# Side-chain changes in a minibinder against TsaE

The binder covers a surface made of loops, a strand and a helical stretch, where aromatic side chains lie among charged groups and exposed backbone. This surface belongs to the tRNA threonylcarbamoyladenosine biosynthesis protein TsaE from Mycoplasmatota.

Target sequence: MKFVFKKDEKLDSLVDYILSFKNLEAILLNGELGAGKTTLVSQIAKKLNITKPIVSPTFNTILIYDKLVHIDAYKLTGDLFAYEDYFEDKLVAIEWAKNIKHDFKNYLEINVYFDKDQNHVFEILNKE

Starting binder, 82 residues: NNLTPAEYQRQSNEVAFEAQRVIAALKAGEEVDEGLIARIERALREKIEQGKGFDDEQVLVNAKKARKLLEQLARVAEEARQ

Folding the sequences together gives this model.
């Protein structure tokens, strides 16, 4: 399933789709820097009434909010053991998720890229 | 200890990245130098102790991360020796 957005277009339809899943544990985001991964997390956070600014977690690796955990796995390897205590009752958003091993049962894997017209494409890879 | 929260976070993340690489290597059955393991364990303990000197939310998160990694590294290294 693909969602396609023009530059600076709000991601409302994608955010509503993601948040429509009951018991969703994680979204796993892959794609190059600037493709839209952090923008998606920011608009999800806004829909969850998180008032703190969402920034790319460059130095922090993990940022914890009321209903959201944001992980940048760019430099990570291995599993999520060191982070798992923060996951209870939160949506976990992981950028560069192919770098780590996880055992989430209910998740969406999303590839984020530009098409030839410079639109932002969010491709959900899960068959469900 | 005269670290700012930002300097602590940078240093603790560097130690964490090293620890995670070594843990993954050990779980894969690779040989890892015992001196390297001991150095990383010391660095993790230093970050745990330094974290106590801050009243910063993100520093506390990083200090807990260091404690969890120290626990994991010690367990995985012991299993690899058997």
């Amino acid at each position: 399933m693909k969602f396609v957005f023009k530059k600076d277009e709000k991601l409302d339809s994608l955010v509503d789709y993601i948040l429509s899943f009951k018991n969703l544990e994680a979204i796993l985001l892959n794609g190059e820097l600037g493709a839209g991964k952090t923008t998606l997390v920011s608009q999800i956070a806004k829909k969850l009434n998180i008032t703190k600014p969402i920034v790319s977690p460059t130095f922090n690796t993990i940022l914890i909010y009321d209903k959201l955990v944001h992980i940048d796995a760019y430099k990570l390897t291995g599993d999520l053991f060191a982070y798992e205590d923060y996951f209870e009752d939160k949506l976990v958003a992981i950028e560069w998720a192919k770098n780590i091993k996880h055992d989430f049962k209910n998740y969406l894997e999303i590839n984020v890229y530009f098409d030839k017209d410079q639109n932002h494409v969010f491709e959900i890879l899960n068959k469900e | 200890n005269n670290l700012t929260p930002a300097e602590y976070q940078r240093q603790s993340n560097e130690v964490a990245f090293e620890a995670q690489r070594v843990i993954a290597a050990l779980k894969a059955g690779e040989e890892v130098d015992e001196g390297l393991i001991a150095r990383i364990e010391r660095a993790l303990r230093e970050k745990i102790e330094q974290g106590k000197g801050f009243d910063d939310e993100q520093v506390l998160v990083n200090a807990k991360k260091a404690r969890k990694l120290l626990e994991q590294l010690a367990r995985v290294a012991e299993e690899a020796r058997q």

All structures and binding effects described here are computed, not measured. Binder helix 1 lies along the target loops bearing Phe59 and Lys75 to Asp79, while helix 3 covers the strand at Ile62 to Ile64 and the helical stretch from Phe81 to Tyr86. Each variant is compared with its parent, the best design so far.

1. p.Asn13Leu makes predicted binding much weaker. In the parent, Asn13 on helix 1 hydrogen-bonds to the backbone of target Phe59; the variant has no reliably modelled binding position. Leucine is similar in size but lacks the amide, so it may leave that backbone without a partner.

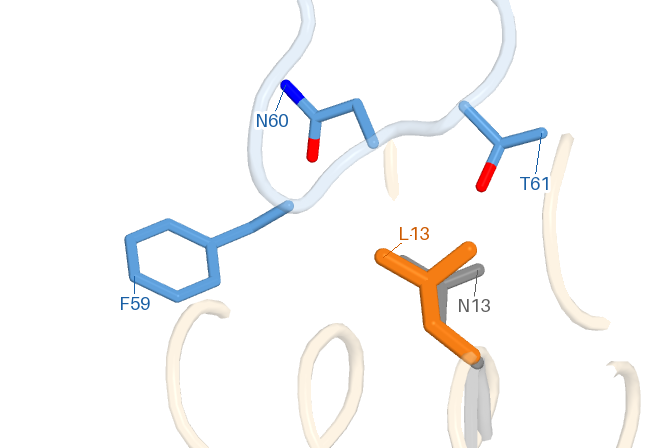
The p.Asn13Leu variant laid onto the parent's pose, with the old side chain gray, the new one orange, and target Phe59, Asn60 and Thr61 blue. These views use one predicted model apiece and draw its polar contacts as dashes; a bond that most other predictions lack is treated as absent in the text.

2. p.Glu57Arg is predicted to make the design bind the target far worse. Glu57 on helix 3 has no consistent target contact in the parent, and the variant cannot be placed with confidence, so contacts do not explain the loss. Reversing the charge near target Lys52 may introduce repulsion.

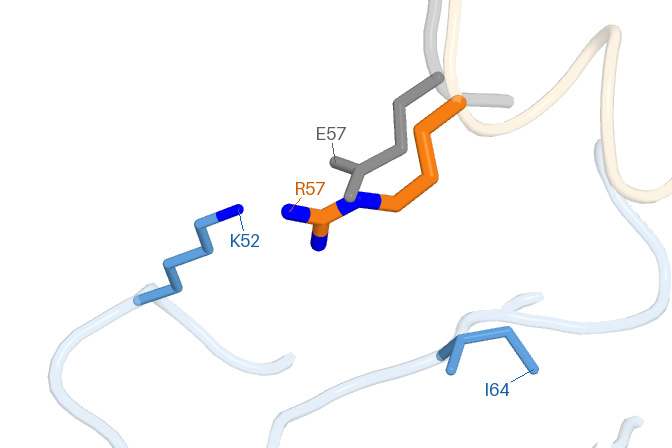
The p.Glu57Arg change with target Lys52 and Ile64.

3. With p.Lys64His and p.Gln72Glu, the binder is expected to hold the target far less firmly. On the parent's helix 3, Lys64 touches target Tyr86 and forms a salt bridge with Asp85, while Gln72 hydrogen-bonds to target Asp79 and rests on Phe81. No dependable complex emerges for the variant. Glutamate could repel Asp79, but this pairing cannot separate the two changes.

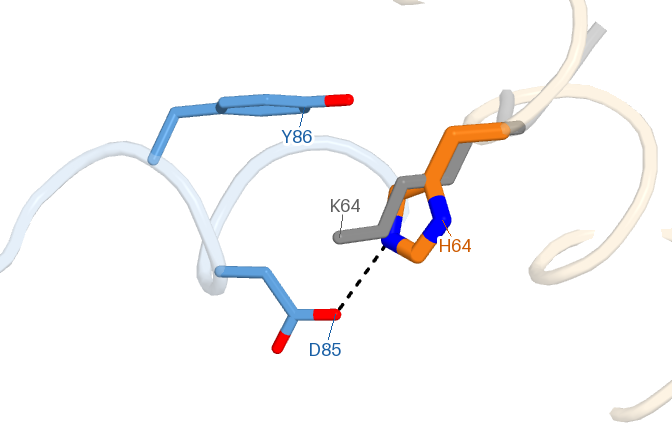
The p.Lys64His change with target Asp85 and Tyr86.

4. p.Ala6Arg and p.Lys64His together make predicted binding much stronger. Ala6 on helix 1 has no steady contact, whereas Arg6 lies against target Phe59, now joined by binder Gln9 and Arg10. His64 replaces the salt bridge to target Asp85 with a hydrogen bond and still touches Tyr86. Fuller cover of the Phe59 ring may help, though neither change is isolated. The result also casts suspicion on Glu72 in variant 3. Both changes carry forward.

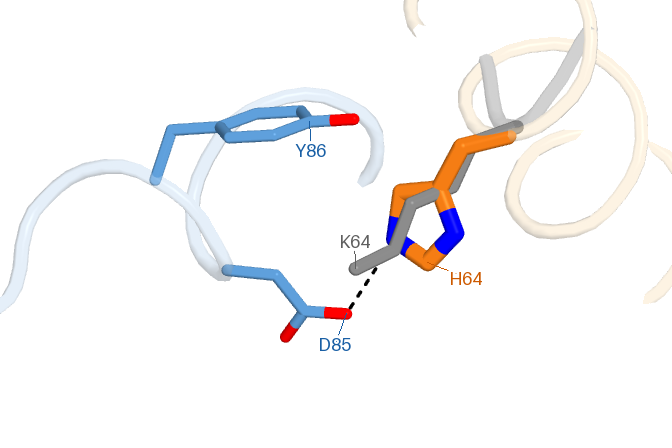
Target Asp85 and Tyr86 beside p.Lys64His.

5. p.Gln20Lys and p.Gln58Thr make the design bind far worse in the prediction. The parent's Gln20 (helix 1) and Gln58 (helix 3) hydrogen-bond to the backbone of target Thr77 and Ile62, respectively. The variant's placement is uncertain. Lysine cannot accept a hydrogen bond and threonine has a shorter reach, so either change could be responsible.

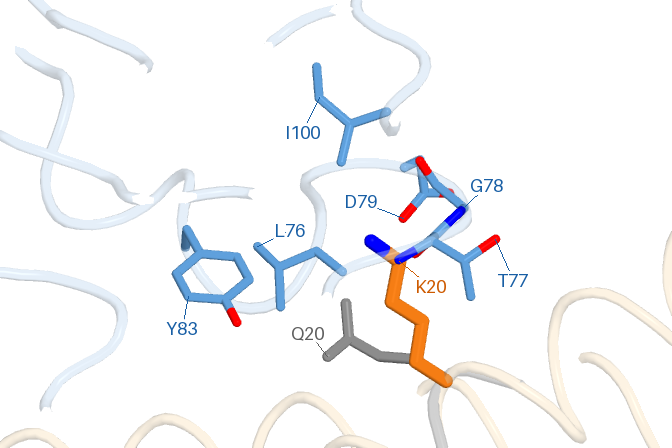
The p.Gln20Lys change laid onto the parent's pose, near target Leu76 to Asp79, Tyr83 and Ile100.

6. With p.Gln9Arg, the binder is predicted to hold the target much less firmly. Gln9 on helix 1 touches target Phe59 and hydrogen-bonds to Asn60, while arginine yields no convincing bound arrangement. Its length and charge may fit poorly beside binder Arg6 and Arg10.

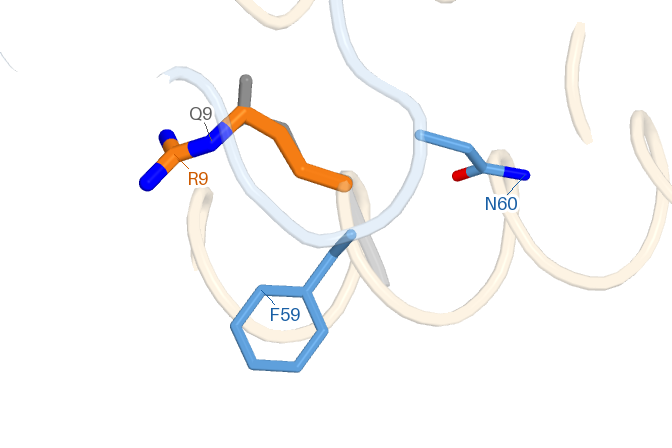
The p.Gln9Arg change with target Phe59 and Asn60.

7. p.Asn13Leu, now made in the current parent, again makes computed binding much weaker. It removes the amide that bonds to the backbone of target Phe59, and no reliable complex results. The added packing around Phe59 apparently cannot compensate for this polar contact.

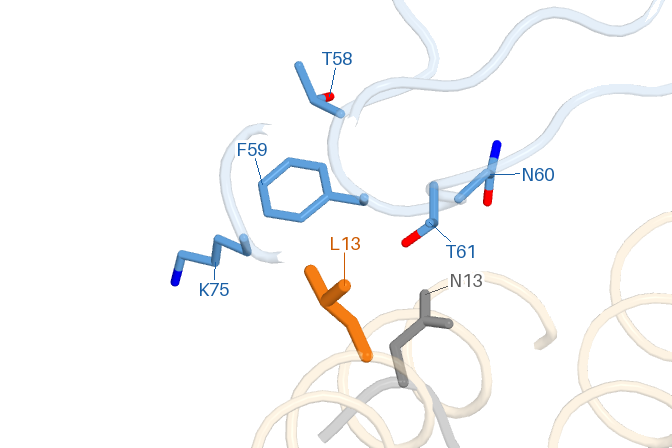
The p.Asn13Leu change with target Thr58 to Thr61 and Lys75.

8. p.Gln9Ile is predicted to make the design bind the target better. Ile9 gives up the hydrogen bond to target Asn60 but stays against Phe59. A compact, nonpolar side chain probably suits that ring better than glutamine or arginine does. The change carries forward.

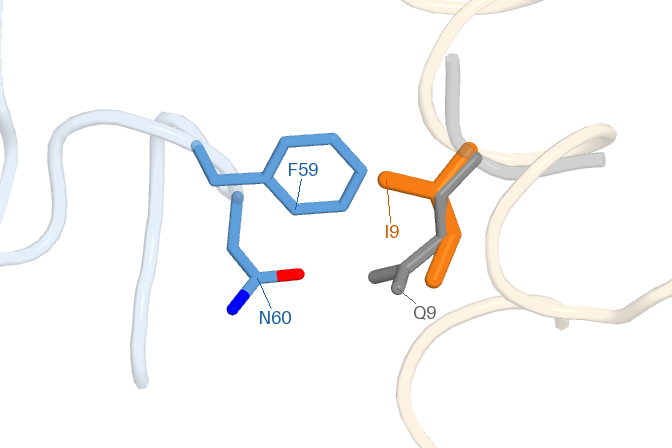
The p.Gln9Ile change with target Phe59 and Asn60.

9. With p.Gln58Ile, the modelled binder holds the target far less firmly. Ile58 still touches target Asn60 but cannot hydrogen-bond to the Ile62 backbone. On the other helix, binder Gln20 also loses its bonds to target Thr77 and Tyr83, suggesting that Gln58 helps seat the whole binder.

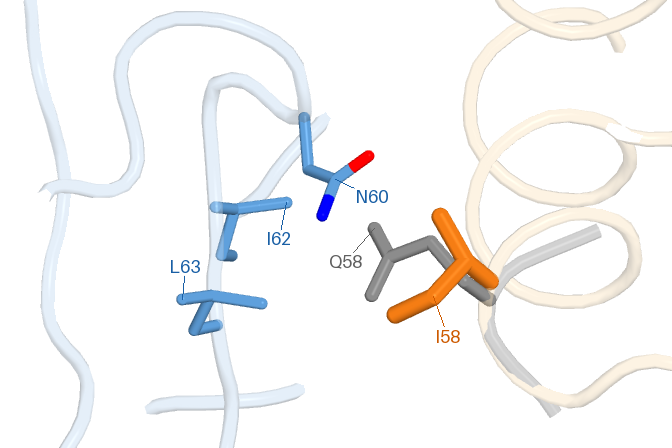
The p.Gln58Ile change with target Asn60, Ile62 and Leu63.

10. p.Gln72Met makes predicted binding weaker. Methionine preserves the contact with target Phe81 but drops the hydrogen bond to Asp79, and binder Glu71 loses its own contact with Phe81. This site seems to need a hydrogen-bond donor as well as packing, which glutamate would also fail to supply.

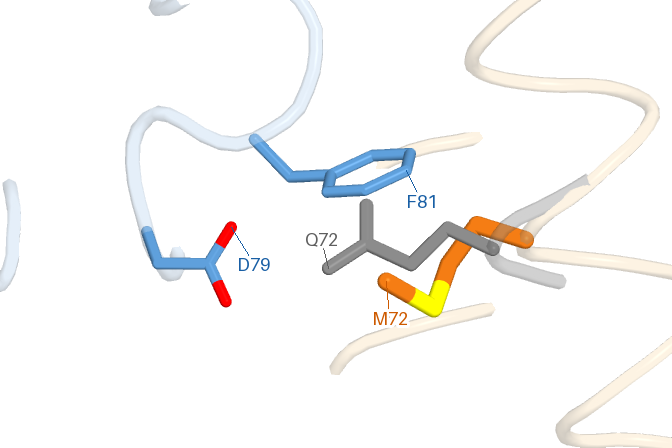
The p.Gln72Met change with target Asp79 and Phe81.

11. p.Lys65Val is expected to make the design bind better. Both side chains reach target Tyr83 from helix 3, and binder Gln20 now trades its hydrogen bond to Tyr83 for one to the Asp79 backbone. Valine may cover the ring without the cost of partly burying a charge. This variant becomes the parent.

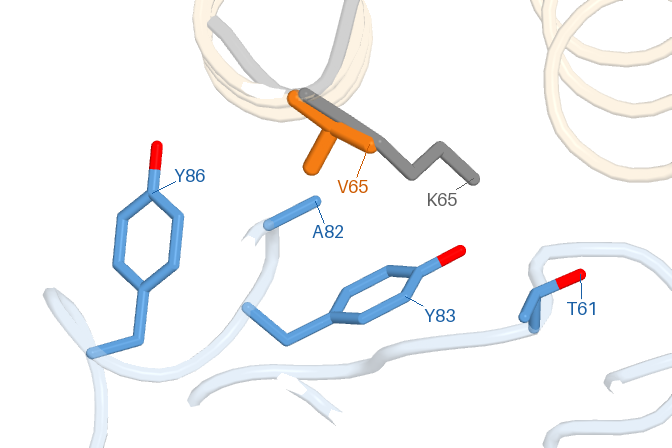
The p.Lys65Val change with target Thr61, Ala82, Tyr83 and Tyr86.

12. With p.Ala77Val, the binder is predicted to hold the target about as firmly. Neither residue at this helix 3 position makes a lasting target contact, which probably explains the indifference. The parent keeps alanine.

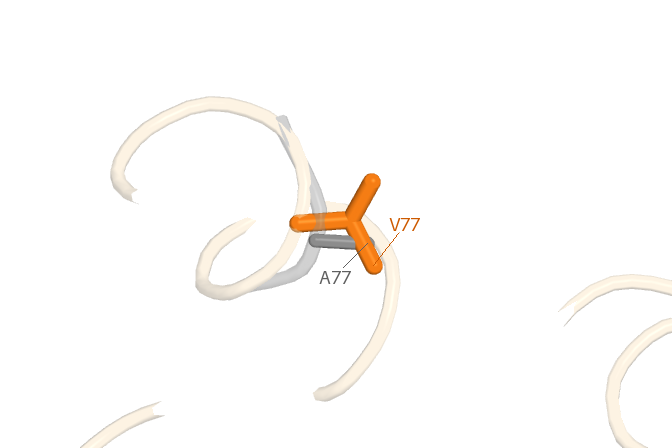
The p.Ala77Val change, with no target residue close enough to draw.

13. p.Lys68Tyr makes computed binding much weaker. Like lysine, tyrosine on helix 3 rests against target Phe81 and Ala82. Binder Arg21 gains a contact with target Thr77, but Gln20 loses its bond to that residue's backbone, and binder Gln72 loses both Asp79 and Phe81. The bulky ring may push neighboring contacts out of alignment.

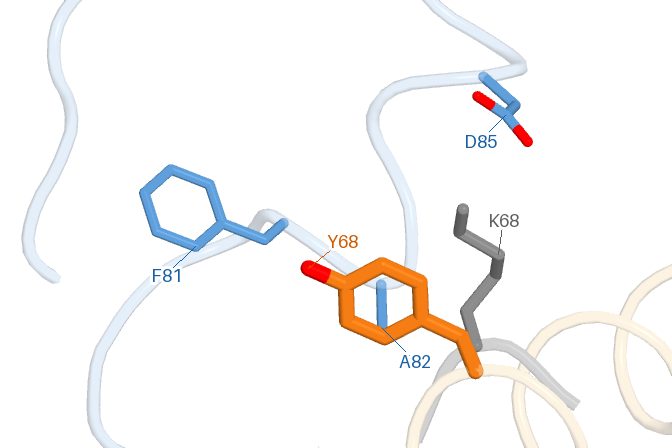
The p.Lys68Tyr change with target Phe81, Ala82 and Asp85.

14. p.Val61Ile leaves the design binding about the same in the prediction. Both side chains nestle against target Ile64 and Tyr86 from helix 3, so this hydrophobic patch appears to accept an extra carbon without rewarding it. Valine stays.

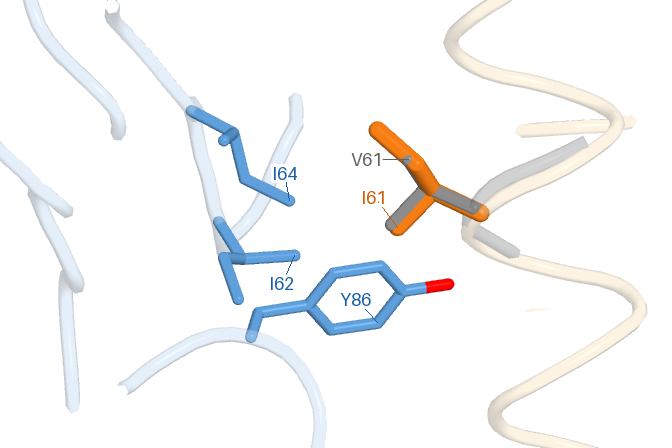
The p.Val61Ile change with target Ile62, Ile64 and Tyr86.

15. With p.Val61Leu and p.Lys68Phe, the binder is expected to hold the target far less firmly. Both positions keep their partners, Leu61 also reaches target Ile62, and binder Arg21, Gln58 and Val65 gain contacts. However, binder Asn13 loses its bond to the backbone of target Asn60, and Gln72 again parts from target Asp79 and Phe81. The resemblance to variant 13 points toward the ring at position 68, although leucine may contribute.

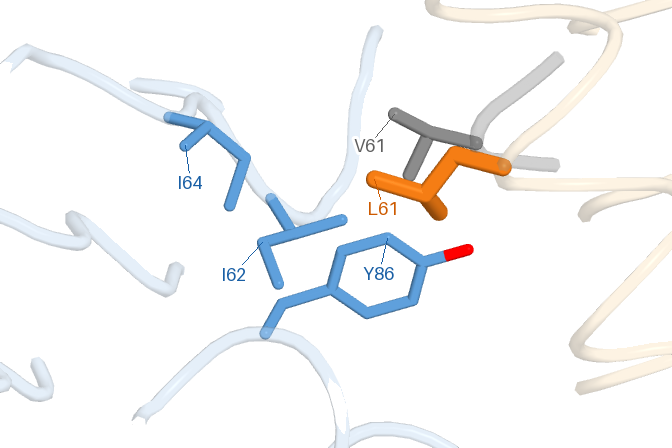
The p.Val61Leu change with target Ile62, Ile64 and Tyr86.

16. p.Lys68Arg makes essentially no difference to predicted binding. Arginine keeps the packing against target Phe81 and Ala82 and adds a salt bridge to Asp85. The cost of stripping water from those charges may offset their attraction. The parent keeps lysine.

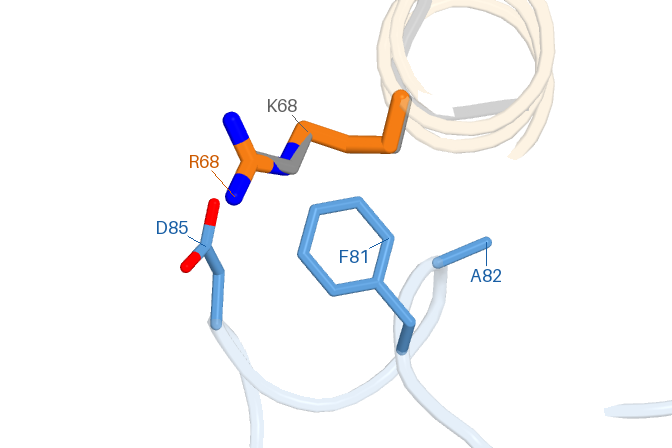
The p.Lys68Arg change with target Phe81, Ala82 and Asp85.

The best design overall is variant 11, which carries p.Ala6Arg, p.Gln9Ile, p.Lys64His and p.Lys65Val and is predicted to bind far better than the start.

Its sequence: NNLTPREYIRQSNEVAFEAQRVIAALKAGEEVDEGLIARIERALREKIEQGKGFDDEQVLVNAHVARKLLEQLARVAEEARQ

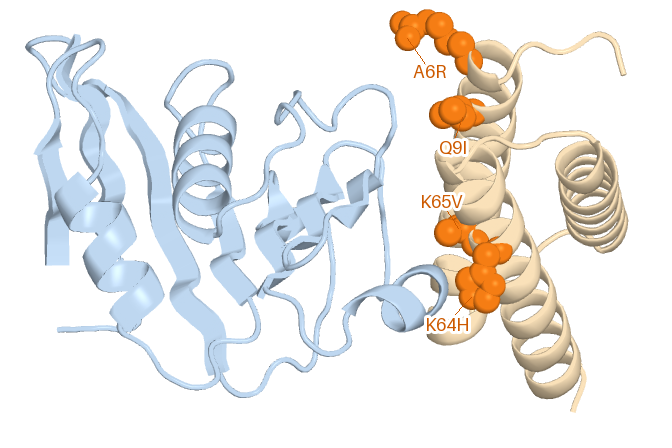
The final complex, with the target pale blue, the binder pale orange and the side chains that differ from the start as orange spheres.

Against this surface, the predictions favor neutral amides at binder positions 13, 20, 58 and 72. The first three bond to exposed target backbone and Gln72 bonds to Asp79, although Gln20 is never changed alone. Around the target's aromatic rings they favor compact hydrophobic residues: Ile9 on Phe59, Val65 on Tyr83, and valine or isoleucine at 61 on Ile64 and Tyr86. Binder Arg6 and His64 are favored as a pair. Binder Phe17 covers target Lys75 and Leu76, while Glu14, Lys27 and Glu57 form salt bridges with target Lys75, Asp79 and Lys52, respectively.

Position 68 appears best served by a long, flexible, positive side chain, either lysine or arginine. The predictions argue against an aromatic ring there, against arginine at 9 or 57, and against replacing the amides at 13, 58 or 72 with nonpolar side chains.